Nanobody substitutions against an archaeal DUF3783 protein

The starting design is a nanobody (VHH) that sits along a helix of its target, an archaeal DUF3783 domain-containing protein. All structures and outcomes here are computed, not measured: binding changes reflect how a structure prediction model judges each variant's interface.

Target: MILLIGFRDDEVERIEEVLGEEVFSVGEGGLNREVSEVLSSPRDYHGYADVGGKFLIMHEIPGERVGEIVKGVKGVVGEVIPATTTPTSLRWRLSDLLEELKKEDEYFRSLRSPPNTS

Starting binder: EVQLVESGGGLVQTGGSLRLSCTASGSIASINVLGWYRQVPGTQYELVAGIRGDYYTIYEDSVKGRFTISRDNAKNTLYLQMNSLKPEDTGMYYCAGVRPRDGEWSWGQGTQVTVSS

Predicted complex (target, then binder):
């Protein structure tokens, strides 16, 4: 299952075309829910959320398919913050997971300037 | 606190290959942003390759196409496959990572890679 958070409707449609499979756009109503709850009924949380970025959540996707999905989504929107779900992250509030993913993206961008000169 | 330990360094001839390993004392899965760094004498640490989850990788331009970073969370290990080695790849190689939750960097003690002509 593929969740998109922070995408416009036209972007979601193009991603479905590129990937050849259904994706679920999650709106503000899903942000305060557990990730597992959103995944169990994704259409109940359909919508748009302005979360300061574009997030791609992949649940129960084979590892060889993950790279293809990320590449396809980047081809449509340029920049995306991807993640796969874990048993732990499934129990997080979606908004808390998105904040964690923002921090990961920032640290990844900082790899070229490691903290080694005080 | 996670401690990182590198292994797999050594002496190799130009054109040879090495595979570096970095094993974590805790769960490496909690350090989703990881990298390999090298230090050339008289300079600061240089990023060789970085990885975020299983999704994004970055490489120093001089190693693109020759080096491959990967991770295996089940084995609690980060890898650097180094092919077509050159004398300029000689240096001390370090595994490093940052835990998003607390922002703390962890560094290994390093493993020496020496590439002879």
């Amino acid at each position: 299952m593929i969740l998109l958070i922070g995408f416009r409707d036209d972007e979601v449609e193009r991603i479905e075309e590129v990937l050849g499979e259904e994706v679920f756009s999650v709106g503000e109503g899903g942000l305060n829910r557990e990730v597992s709850e959103v995944l169990s009924s994704p259409r109940d949380y359909h919508g748009y959320a302005d979360v300061g970025g574009k997030f791609l959540i992949m649940h129960e996707i084979p590892g060889e398919r993950v790279g293809e999905i990320v590449k396809g989504v980047k081809g449509v929107v340029g920049e995306v913050i991807p993640a796969t779900t874990t048993p732990t992250s499934l129990r997080w509030r979606l908004s808390d997971l998105l904040e964690e993913l923002k921090k990961e993206d920032e640290y990844f961008r900082s790899l070229r300037s490691p903290p080694n000169t005080s | 606190e996670v401690q990182l330990v590198e292994s797999g360094g050594g002496l190799v001839q130009t054109g040879g290959s090495l595979r570096l390993s970095c094993t974590a004392s805790g769960s490496i899965a909690s350090i989703n942003v990881l990298g390999w760094y090298r230090q050339v004498p008289g300079t600061q640490y240089e990023l060789v390759a970085g990885i975020r989850g299983d999704y994004y990788t970055i490489y120093e331009d001089s190693v693109k196409g020759r080096f491959t970073i990967s991770r295996d969370n089940a084995k609690n290990t980060l890898y650097l496959q180094m092919n077509s080695l050159k004398p300029e790849d000689t240096g001390m190689y370090y595994c490093a990572g940052v835990r998003p939750r607390d922002g703390e960097w962890s560094w290994g003690q390093g493993t020496q890679v020496t590439v002879s002509s």

Numbering is sequential along each chain and follows no antibody scheme. The target helix presents E104, Y107, F108, L111 and R112 to the binder's three CDR loops and part of its framework. CDR2 also reaches the target strand around P82, while binder W105 and W107 meet the target loop at P114.

What happens when the binder's CDR2 receives both I51K and Y55W? The modelled interface deteriorates sharply, and the starting design remains the current lead. Binder I51 only grazes the target, whereas Y55 rests against target V66, P82, A83 and T84 and hydrogen-bonds to T84. The variant cannot be placed reliably, so its contacts cannot show which substitution is responsible.

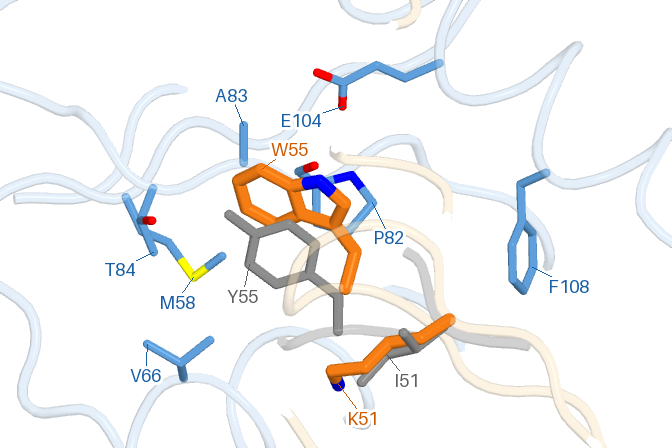
I51K and Y55W laid onto the earlier pose near target P82, T84 and F108, with old side chains gray, new ones orange and target residues blue. The close-ups each come from a single predicted structure, whose polar contacts are dashed; the description keeps to bonds found in a majority of the models.

How does R52N, also in CDR2, fare? It is predicted to bind worse. The arginine forms a salt bridge with target E104, hydrogen-bonds to the backbone of target P82 and lies against target F108. Asparagine keeps only the F108 contact, probably because it lacks both the reach and the charge.

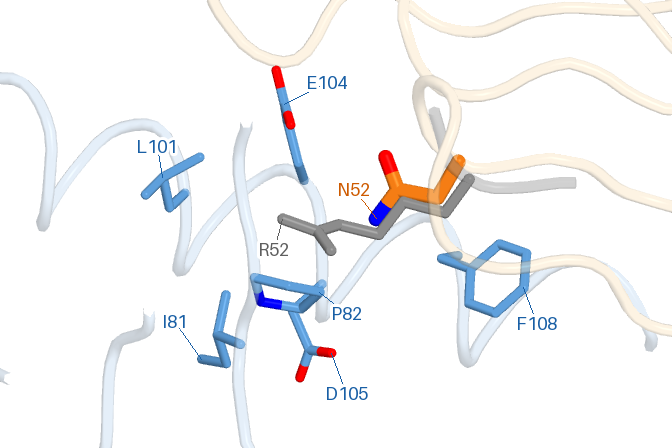
R52N beside target P82, E104 and F108.

What is the effect of pairing I58Q in CDR2 with P100V in CDR3? The modelled interface improves, and this design becomes the current lead. Glutamine gives up isoleucine's contact with target L111 but stays against F108, adding hydrogen bonds to that residue's backbone and to target R112. Valine retains proline's contacts with target E104 and Y107 and extends to E100 and K103. Either gain could matter, and together they appear to outweigh binder Y55 losing touch with target V66.

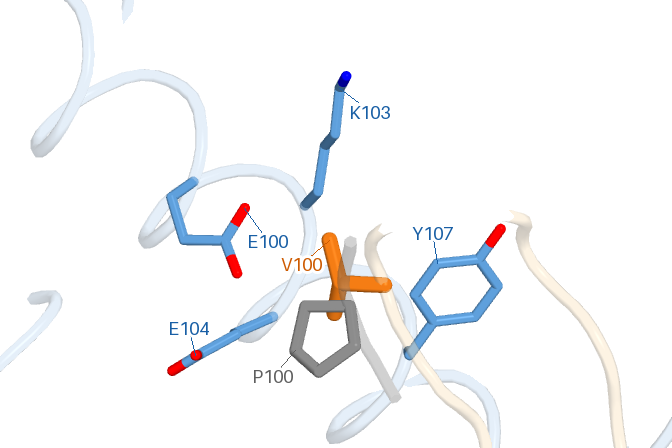
P100V beside target E100, K103, E104 and Y107.

Do the CDR2 substitutions G50S and Y55I help or hurt? They are expected to hurt considerably. In the current lead, binder G50 lies just within reach of target F108 and L111, and binder Y55 touches target A83. Serine may crowd the glycine site, or isoleucine may substitute poorly for a ring, but there is no dependable pose to distinguish these ideas.

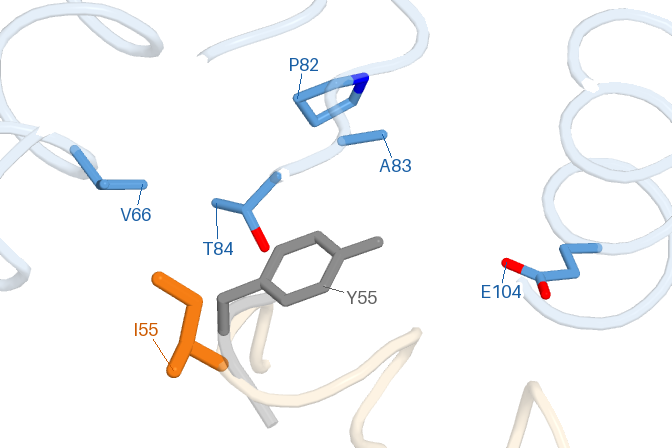
Y55I laid onto the earlier pose near target V66, P82, A83 and T84.

What follows from V33N in CDR1 together with I51M in CDR2? By the model, this design is much less likely to bind, and its placement is uncertain. Binder V33 nestles among target E104, Y107, F108 and L111, a largely hydrophobic patch that plausibly disfavors a polar amide. The methionine may also contribute.

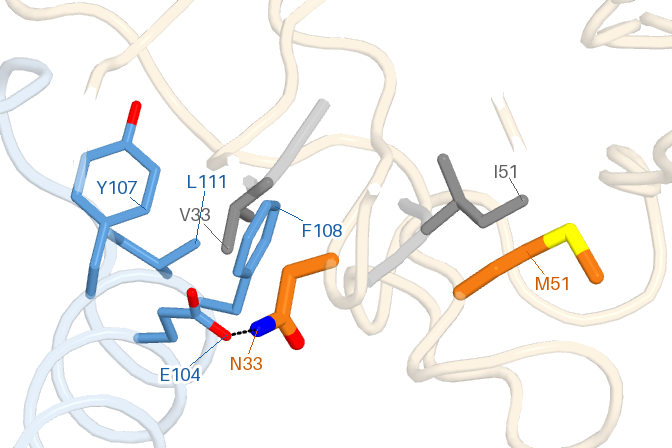
V33N and I51M with target E104, Y107, F108 and L111.

And what does I51Y do by itself? It is predicted to be strongly deleterious, again leaving no trustworthy pose. Binder I51 hardly meets target F108 and L111, so direct contacts do not explain the loss. The isoleucine may support the shape of CDR2, which would also fit the paired designs carrying lysine or methionine here.

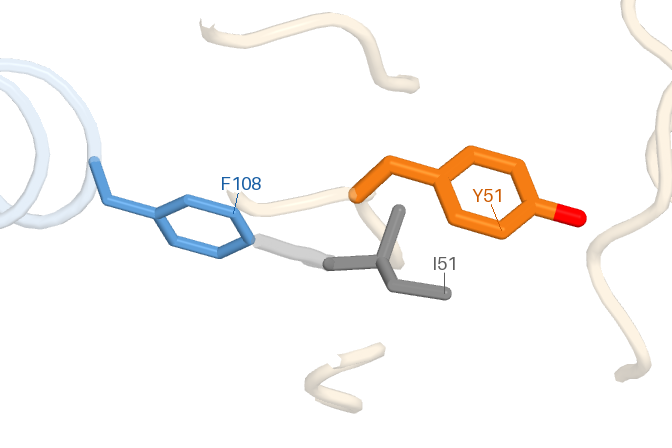
I51Y near target F108.

How does the design respond to G103P in CDR3? The substitution is predicted to be neutral and is not kept. Glycine and proline alike only brush target Y107. Elsewhere, binder R101 gains a salt bridge with target E100 and a contact with target W92, while binder Y56 loses a hydrogen bond to target K74. These shifts may offset one another.

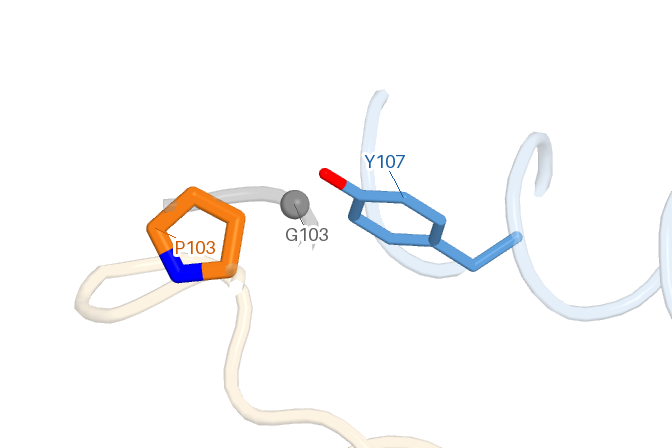
G103P near target Y107.

What comes of combining L34F in CDR1 with W105E in CDR3? The pair is expected to hurt. Binder position 34 stays marginal to the interface with either side chain. Binder W105, however, covers target L111 and P115, while glutamate scarcely reaches P115. Losing that broad nonpolar surface is the likelier cause, though neither substitution is tested alone.

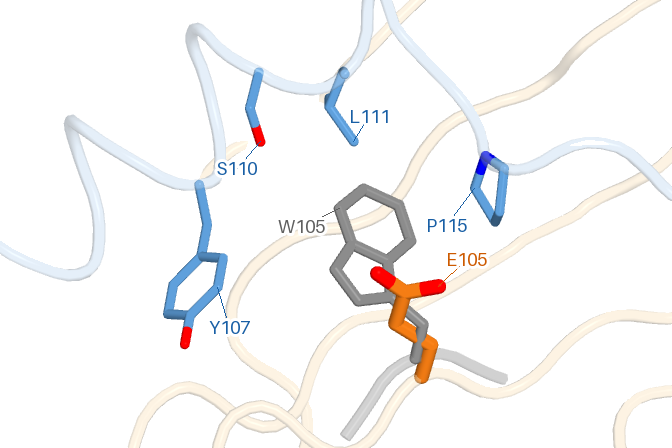
W105E with target Y107, L111 and P115.

Does Y56T in CDR2 change the prediction? The modelled interface is about as good as before, and the current lead stands. Threonine keeps the contact with target F108 but gives up target P82 and the hydrogen bond to target K74. This suggests that those two tyrosine interactions add little.

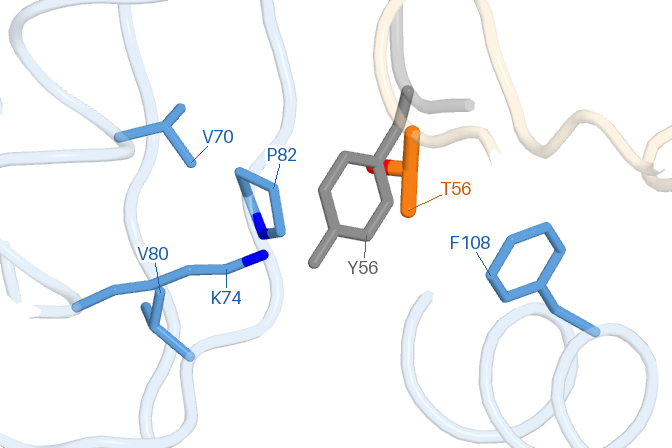
Y56T among target K74, P82 and F108.

Where do Y59N in CDR2 and V100A in CDR3 leave the design? It is predicted to bind far worse. Binder position 59 loses its backbone hydrogen bond to target R112, and neighboring Q58 loses its bond to the backbone of target F108. The smaller alanine no longer reaches target E100. The hold on the helix seems to loosen in two places, with each substitution's share unknown.

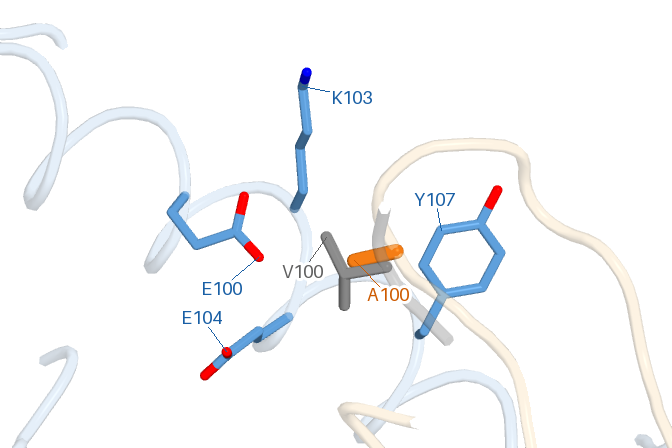
V100A facing target E100, K103, E104 and Y107.

What about two leucines in CDR3, V100L and G103L? The modelled interface deteriorates greatly. Binder L100 touches target E104 and Y107 but misses E100 and K103, which valine reaches, while binder L103 stays at the fringe near target Y107. Valine's compact branching may fit the helix better, although replacing glycine could also alter the loop.

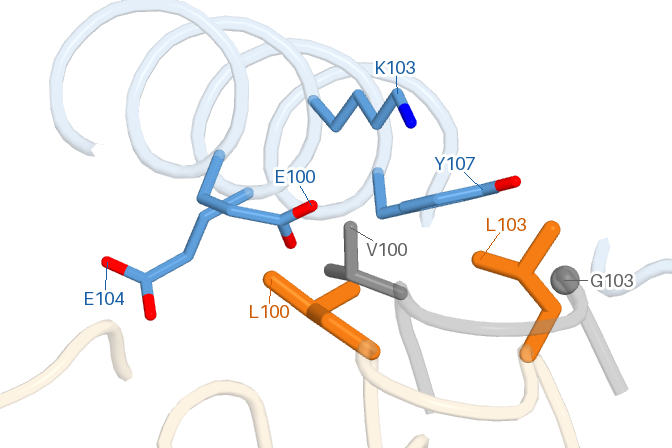
V100L and G103L with target E100, K103, E104 and Y107.

How does Q58W in CDR2 compare with the current lead? It is less likely to bind, by the model. Tryptophan lies against target F108 and R112 but makes neither of glutamine's hydrogen bonds to them. Polar bonding appears to be worth more here than bulk.

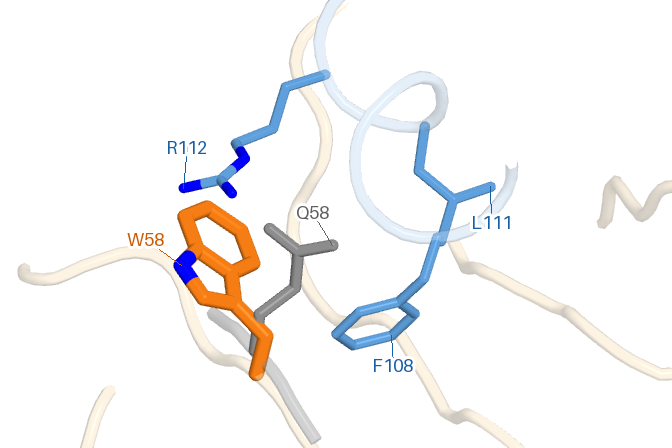
Q58W beside target F108, L111 and R112.

What does removing a hydroxyl from CDR2 through Y55F do? It is predicted to be beneficial, and joins I58Q and P100V in the current lead. Where the tyrosine touches only target A83, phenylalanine meets target M58, V66, P82, A83 and T84. Without a polar tip to accommodate, the ring presumably settles more easily into this mostly hydrophobic patch.

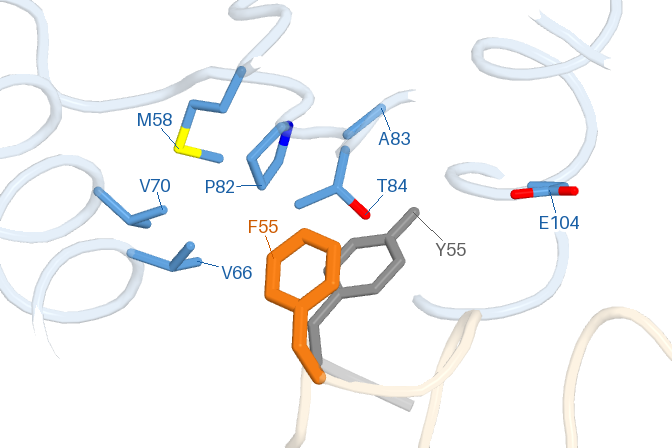
Y55F among target M58, V66, P82, A83 and T84.

What results from N32P in CDR1 alongside Y56F in CDR2? The design is predicted to bind better, and both substitutions enter the current lead. Proline stays against target E104 but gives up asparagine's hydrogen bonds to target E100 and E104. Binder F56 leaves target K74 and F108, keeps P82 and gains M58, V66 and A83, while binder F55 shifts toward target G63. The two rings now share the hydrophobic patch, a plausible benefit, though proline may also help by stiffening CDR1.

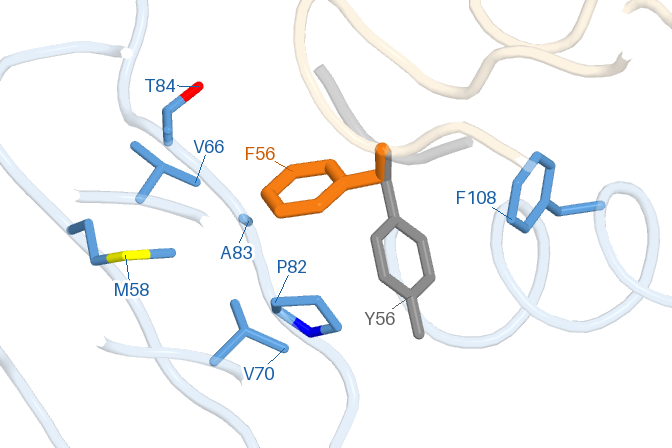
Y56F among target M58, V66, P82 and A83.

How do R52Y in CDR2 and W105F in CDR3 perform together? They are predicted to be highly deleterious, and the pose shifts. Tyrosine hydrogen-bonds to target E104, but arginine's salt bridge and its bond to the target P82 backbone are gone. Phenylalanine retains only target P115, where tryptophan also covers L111 and P114. Binder F55 and F56 lose contacts too, so the harm may be spread across the interface.

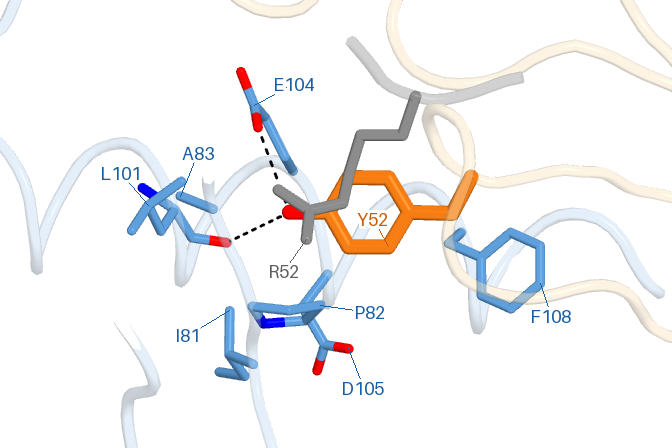
R52Y with target P82, E104, D105 and F108.

What if G50I adds a side chain in CDR2? The model makes binding much less likely. Isoleucine gains real contact with target F108 and L111, but binder V33 loses both, and binder Q58 loses its bond to the F108 backbone. The added bulk seems to displace its neighbors from the helix.

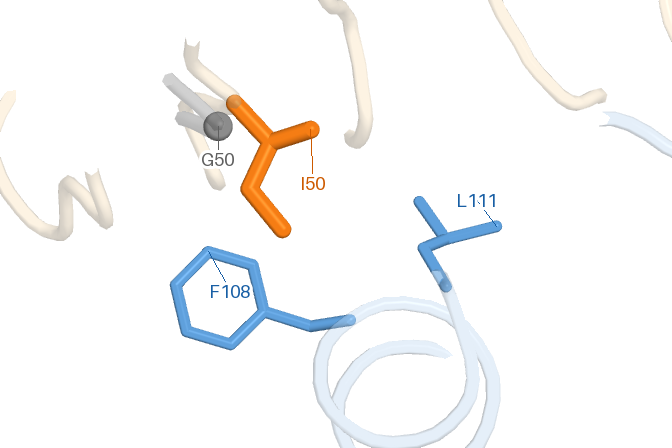
G50I beside target F108 and L111.

What is expected of V33F in CDR1 with D102N in CDR3? The combination is expected to hurt badly, and no reliable arrangement emerges. Binder D102 only skims target Y107, whereas binder V33 is surrounded by four residues of the target helix. An oversized ring at position 33 is therefore the more plausible cause, though it is not isolated.

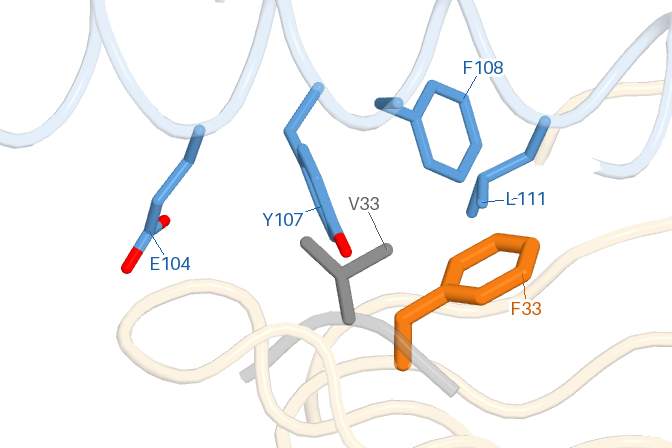
V33F with target E104, Y107, F108 and L111.

How does a hydrophobic substitution in CDR2, R52I, turn out? The modelled interface deteriorates severely. Isoleucine still touches target E104 and F108, but offers neither the salt bridge nor the hydrogen bond to the target P82 backbone. Asparagine and tyrosine lack the same two interactions, which points to these as arginine's main contribution.

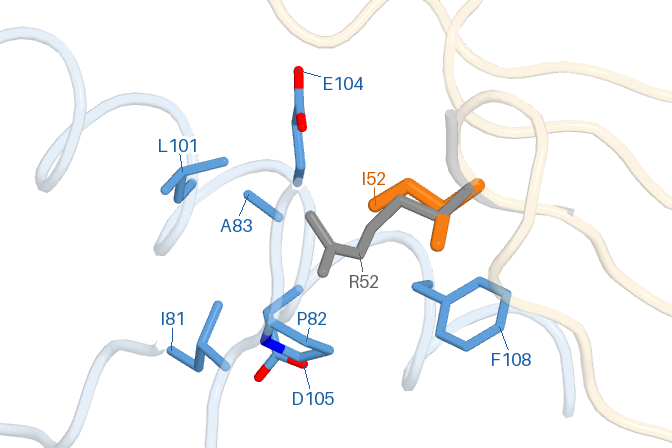
R52I near target P82, E104 and F108.

The best design overall carries N32P, Y55F, Y56F, I58Q and P100V. It is predicted to bind far better than the starting design, and its interface is modelled with confidence.

Final binder: EVQLVESGGGLVQTGGSLRLSCTASGSIASIPVLGWYRQVPGTQYELVAGIRGDFFTQYEDSVKGRFTISRDNAKNTLYLQMNSLKPEDTGMYYCAGVRVRDGEWSWGQGTQVTVSS

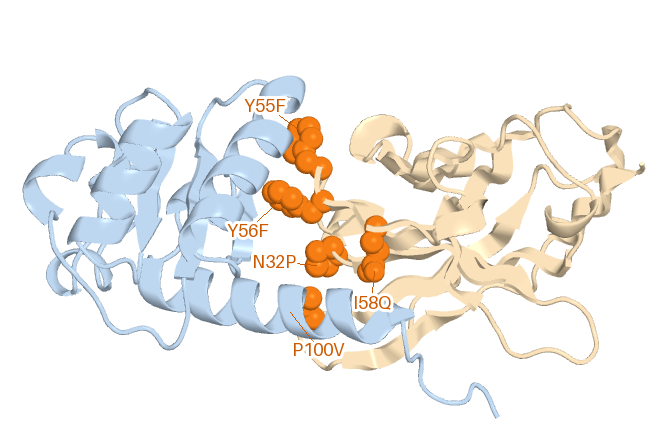
The final complex, with the target pale blue, the binder pale orange and the side chains that differ from the start as orange spheres.

Against this target, the predictions favor a binder that fits the helix closely and covers the nearby hydrophobic patch. On the helix, that means compact valines at binder positions 33 and 100, with glutamine at 58 to hydrogen-bond to target F108 and R112. Arginine at binder position 52 links target E104 to the P82 backbone. Phenylalanines at binder positions 55 and 56 suit the patch around target M58, V66 and A83, while binder W105 spans target L111, P114 and P115. The preferences at 33, 100 and 105, like those for binder P32 and F56, rest on paired substitutions and are less certain.

The predictions disfavor replacing binder R52 or I51, adding bulk at G50, and trading the hydrogen bonds of Q58 for a large ring. More tentatively, they also argue against a polar or bulky residue at binder position 33 and a smaller or charged one at 105.